Biochemist: The target is uridylate kinase from Vulcanisaeta: MMREPFTLKLSGHLFDNEDLLPKYVDLIREFWGNGYKMAVVTGGGSLARRYIEIGRKMGINESLLDMLGISASRLNAQLLAAALSDIAYLPIPTNIDEVFRAWSTGRLVITGGFQPGQSTATVALLVSESLGIKRLIDCANIDAVYTSDPRVDPNAKRLDRVSINELMAMLRSRTIAGTYDLLDPWALSIAQRSGITIYVVGCGKLSSLRRLITEGVSDGTIITP

The starting minibinder is: SQEELAEEIFQEFLEELKKAKSEQEKYRVMEKYLDKAAWLGVKKPVRFDLFFRVHDEVMKAKF

Where do they meet?

Structural biologist: The binder's second and third helices face a site where the target's Pro116, Met168, Pro185 and Trp186 offer nonpolar surface, among charged residues such as Glu129, Arg172 and Arg193. All structures and outcomes here are computed predictions, not laboratory measurements.

Biochemist: The first trial gives the binder aspartate in place of Glu31, in helix 2. What happens?

Structural biologist: Predicted binding is much stronger, and this becomes the baseline. Both acids lie against the target's Trp186 and form a salt bridge with Arg193, despite the like-charged Glu129 nearby. Aspartate adds a hydrogen bond to Trp186. Its shorter side chain may position the charge better.

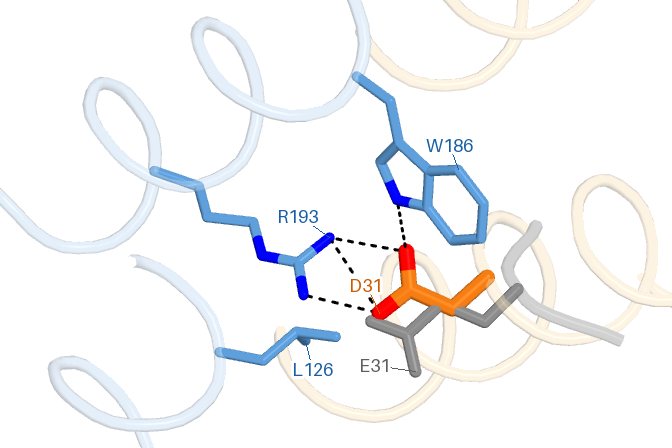
Aspartate in place of Glu31, with the old side chain gray, the new one orange, and target Leu126, Trp186 and Arg193 blue. Here and below, any dashes link polar atoms that lie close in one sampled model; some don't hold up in repeat predictions, and the text doesn't count them.

Biochemist: What about glutamine in place of Asp31, with glutamate in place of His55 in helix 3?

Structural biologist: The calculation strongly disfavors the pair. Asp31 had its salt bridge, while His55 only grazed the target. The variant has no reliable predicted arrangement, so contacts cannot tell us which replacement is responsible.

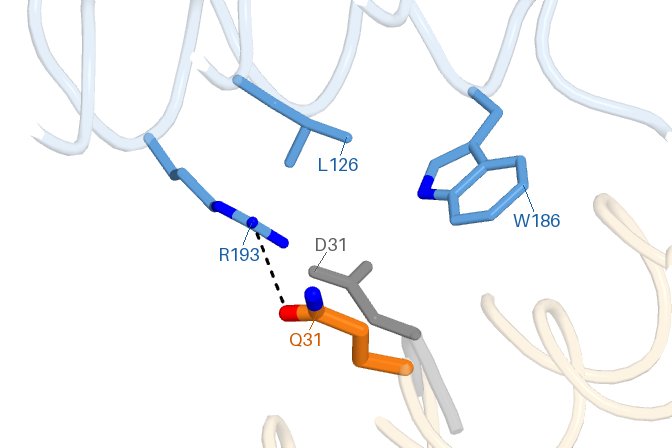
Glutamine in place of Asp31, near target Leu126, Trp186 and Arg193.

Biochemist: And asparagine in place of Asp31, with alanine in place of Asp35?

Structural biologist: Predicted binding is much weaker. Asn31 keeps the hydrogen bond to target Trp186 but, being neutral, loses the Arg193 salt bridge. Ala35 gives up a hydrogen bond to target Gln115 and most contact with Trp186. Either replacement could be costly.

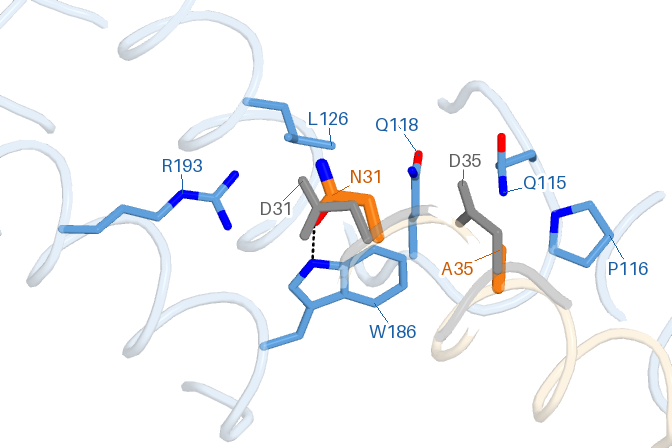
Asparagine in place of Asp31 and alanine in place of Asp35, near target Gln115, Trp186 and Arg193.

Biochemist: Serine in place of Asp31, by itself?

Structural biologist: That is predicted to bind far more weakly. Serine scarcely reaches the target's Trp186 and Arg193, losing both the hydrogen bond and the salt bridge. Being small and polar is apparently not enough.

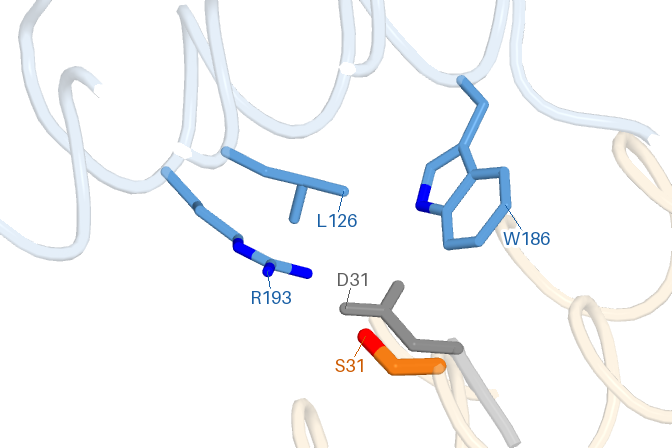
Serine in place of Asp31, beside target Trp186 and Arg193.

Biochemist: How does isoleucine in place of Asp35 fare?

Structural biologist: It is strongly favored and joins the baseline. This helix 2 position trades its hydrogen bond to target Gln115 for packing against that residue, still touching Trp186. The binder's Ala38 also regains contact with target Pro116. A branched hydrocarbon probably suits this surface better than a charge, which is costly to shield from water.

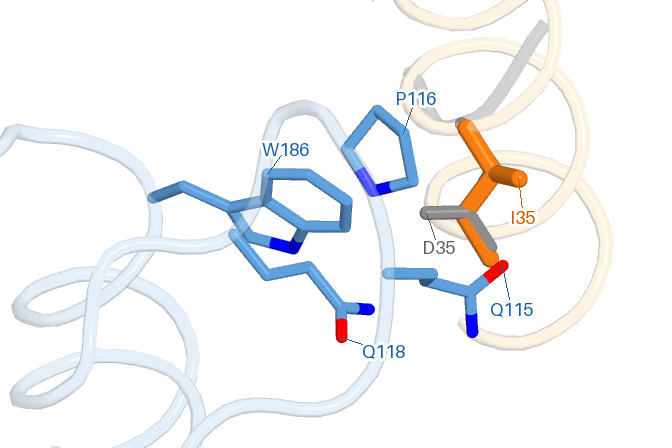
Isoleucine in place of Asp35, with target Gln115, Pro116 and Trp186.

Biochemist: In helix 3, leucine in place of Phe52?

Structural biologist: Predicted binding is weaker. Phenylalanine rests against the target's Met168, Arg172 and Pro185, whereas leucine misses Met168. The smaller side chain may cover this patch less well, and contacts gained elsewhere do not appear to compensate.

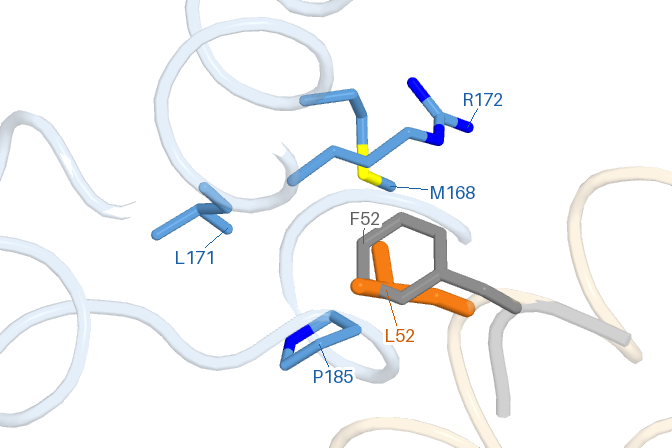
Leucine in place of Phe52, among target Met168, Arg172 and Pro185.

Biochemist: Glycine in place of Ala38, in helix 2?

Structural biologist: The prediction is about the same, so the baseline keeps alanine. Glycine loses most contact with target Pro116, while the binder's Trp39 and Arg47 gain contacts with target Gln115 and Gly117, respectively. These shifts may cancel.

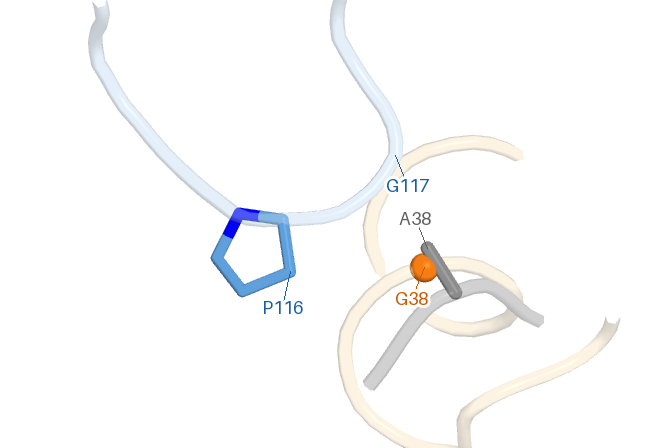
Glycine in place of Ala38, beside target Pro116 and Gly117.

Biochemist: What does glutamate in place of Tyr27 do?

Structural biologist: It makes predicted binding much weaker. Either residue touches the target's Arg193 from helix 2, but glutamate brings negative charge near target Glu129. Repulsion, loss of the aromatic ring, or both could account for it.

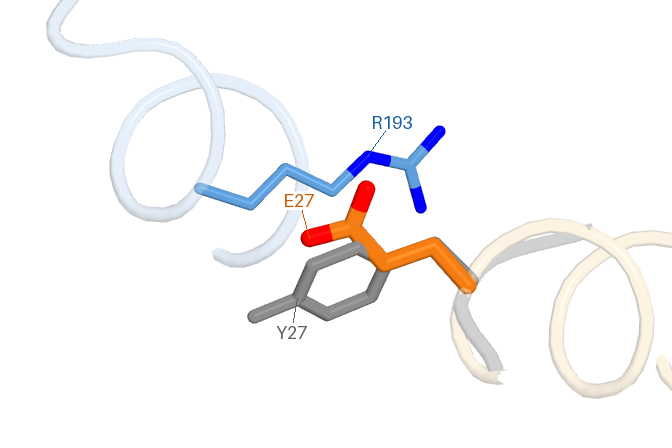
Glutamate in place of Tyr27, next to target Arg193.

Biochemist: And serine in place of Arg47, in helix 3?

Structural biologist: Predicted binding hardly changes, and the baseline stands. Arginine only brushes the target's Asp66 and Gly117 here, and serine makes no consistent contact, so there seems little to lose.

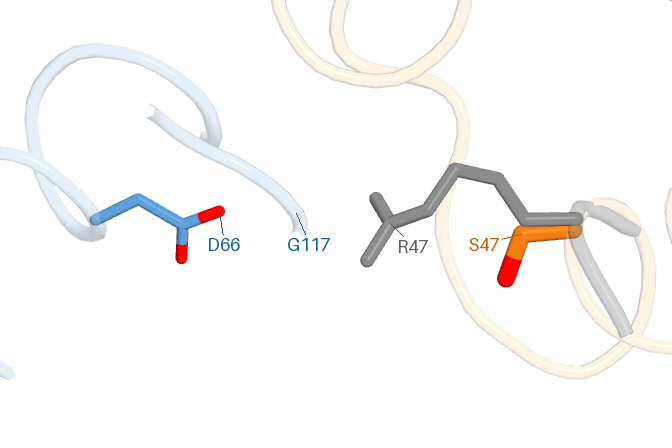
Serine in place of Arg47, with target Asp66 and Gly117.

Biochemist: Suppose glutamate in place of Tyr27 comes with tryptophan in place of Asp31?

Structural biologist: The combination is heavily disfavored. Glu27 now forms a salt bridge with target Arg193. Trp31 lies against the target's Trp186, Ile190 and Arg193 but lacks aspartate's hydrogen bond and salt bridge, and the binder's Ile35 loses contact with Trp186. Added bulk and a relocated charge seem poor substitutes for the earlier arrangement.

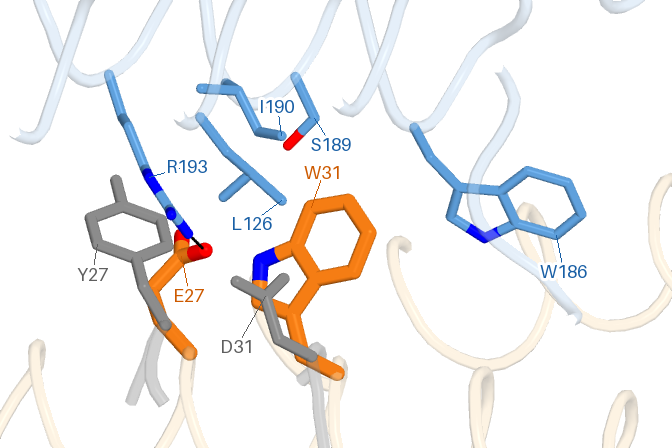
Glutamate in place of Tyr27 and tryptophan in place of Asp31, near target Trp186, Ile190 and Arg193.

Biochemist: What of glycine in place of Ala38, together with glutamine in place of Phe51?

Structural biologist: This design is predicted to bind more tightly, and both replacements enter the baseline. In helix 3, Gln51 keeps phenylalanine's contacts with target Pro185 and Trp186, loses Ser189, and adds a hydrogen bond to the Trp186 backbone. Gly38 again loosens contact with target Pro116, while the binder's Lys43 and Lys44 gain salt bridges to target Glu62 and Asp181. Since glycine alone made little difference, glutamine probably drives the gain, though the two may cooperate.

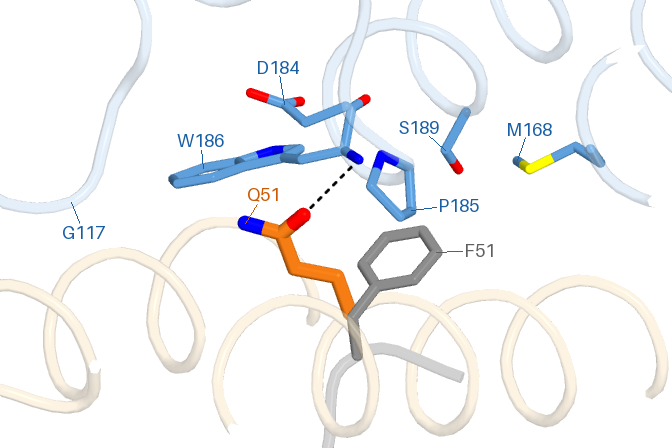
Glutamine in place of Phe51, beside target Pro185, Trp186 and Ser189.

Biochemist: Tryptophan in place of Tyr27, with glutamate in place of Asp31?

Structural biologist: Predicted binding is weaker. Trp27 still meets the target's Arg193, and Glu31 retains both the salt bridge to it and the hydrogen bond to Trp186. The contacts don't explain the decline.

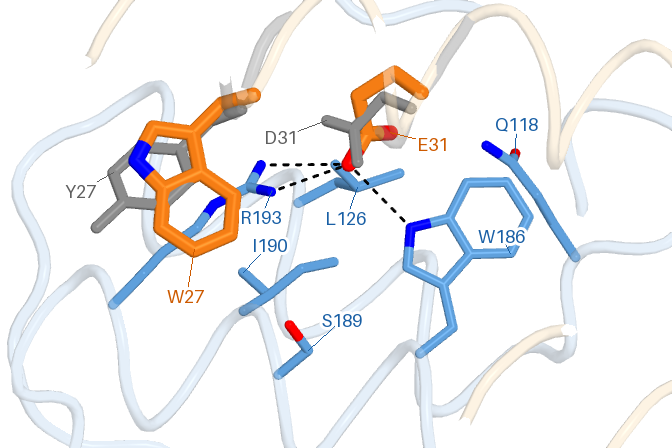
Tryptophan in place of Tyr27 and glutamate in place of Asp31, near target Trp186 and Arg193.

Biochemist: Methionine in place of Ser1?

Structural biologist: The calculation is essentially indifferent, and serine stays. At the binder's amino terminus, neither residue makes lasting contact with the target.

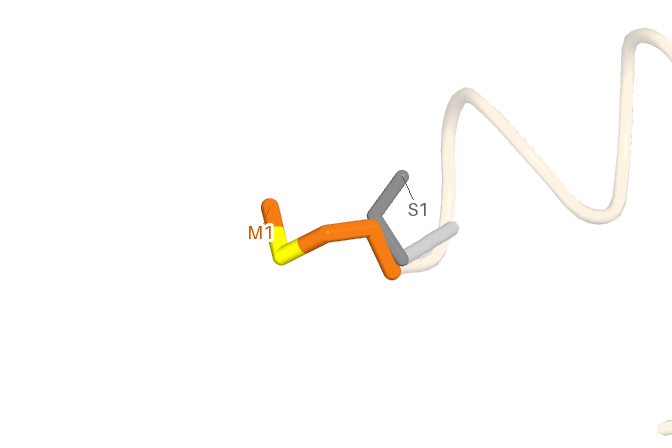
Methionine in place of Ser1, with no target residue close enough to show.

Biochemist: How about tyrosine in place of both Trp39 and His55?

Structural biologist: Predicted binding is about level, so neither is kept. Tyr39, in helix 2, preserves the backbone hydrogen bond to target Ser63 and the packing against Gln115 and Pro116. Tyr55 still touches target Met168 and Ser189, but its hydrogen bond goes to Gln192 instead of Ser189. The new rings seem to do similar jobs.

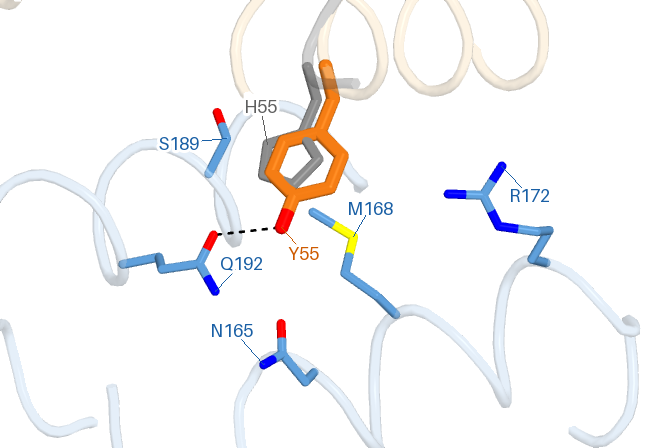
Tyrosine in place of His55, among target Met168, Ser189 and Gln192.

Biochemist: And methionine in place of Phe52, with glutamine in place of Asp56?

Structural biologist: There is little predicted difference, and the baseline holds. Met52 loses the target's Leu171 but keeps Met168, Arg172 and Pro185. Further along helix 3, Gln56 gives up the salt bridge to Arg172. Reaching Met168 may be what distinguishes methionine from leucine, although this trial doesn't isolate it.

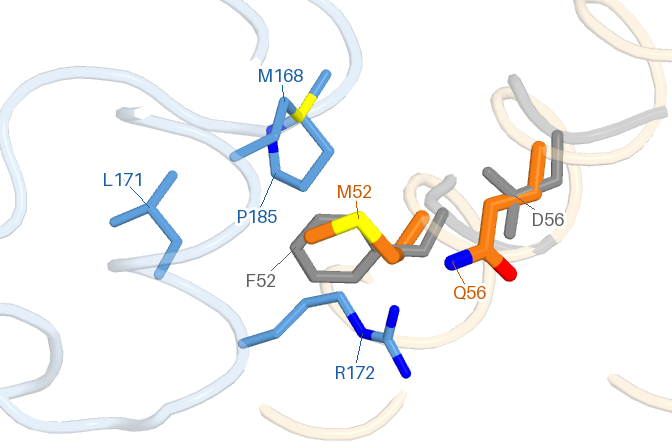
Methionine in place of Phe52 and glutamine in place of Asp56, near target Met168, Leu171 and Arg172.

Biochemist: Which design ranks highest overall?

Structural biologist: The one carrying Asp31, Ile35, Gly38 and Gln51, which has a confidently modelled interface and is predicted to bind far more tightly than the start: SQEELAEEIFQEFLEELKKAKSEQEKYRVMDKYLIKAGWLGVKKPVRFDLQFRVHDEVMKAKF

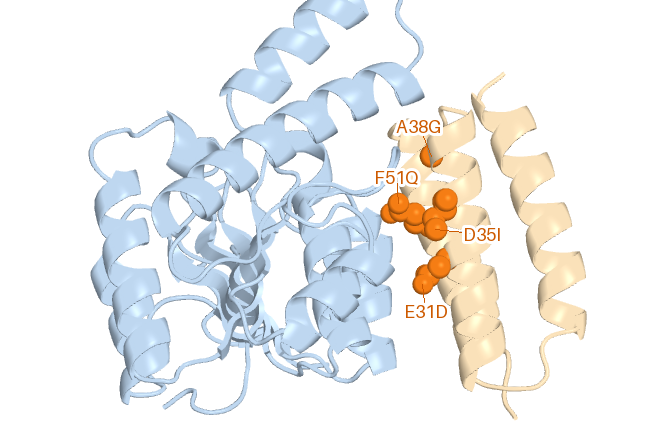
The whole final complex, target pale blue and binder pale orange, with side chains that differ from the start as orange spheres.

Biochemist: So what does this target want from a binder?

Structural biologist: The predictions favor an interface built around the target's Trp186 and Arg193. On the binder, that means a short acid at 31, a branched nonpolar side chain at 35, and tyrosine retained at 27. They also favor glutamine at 51, reaching the target's backbone, at least alongside Gly38. Position 52 seems to need a nonpolar side chain that reaches target Met168.

Binder positions 1 and 47 look tolerant, as do 39, 55 and 56 in the pairs tried. The predictions argue against glutamate at 27, leucine at 52, and anything neutral or longer than aspartate at 31.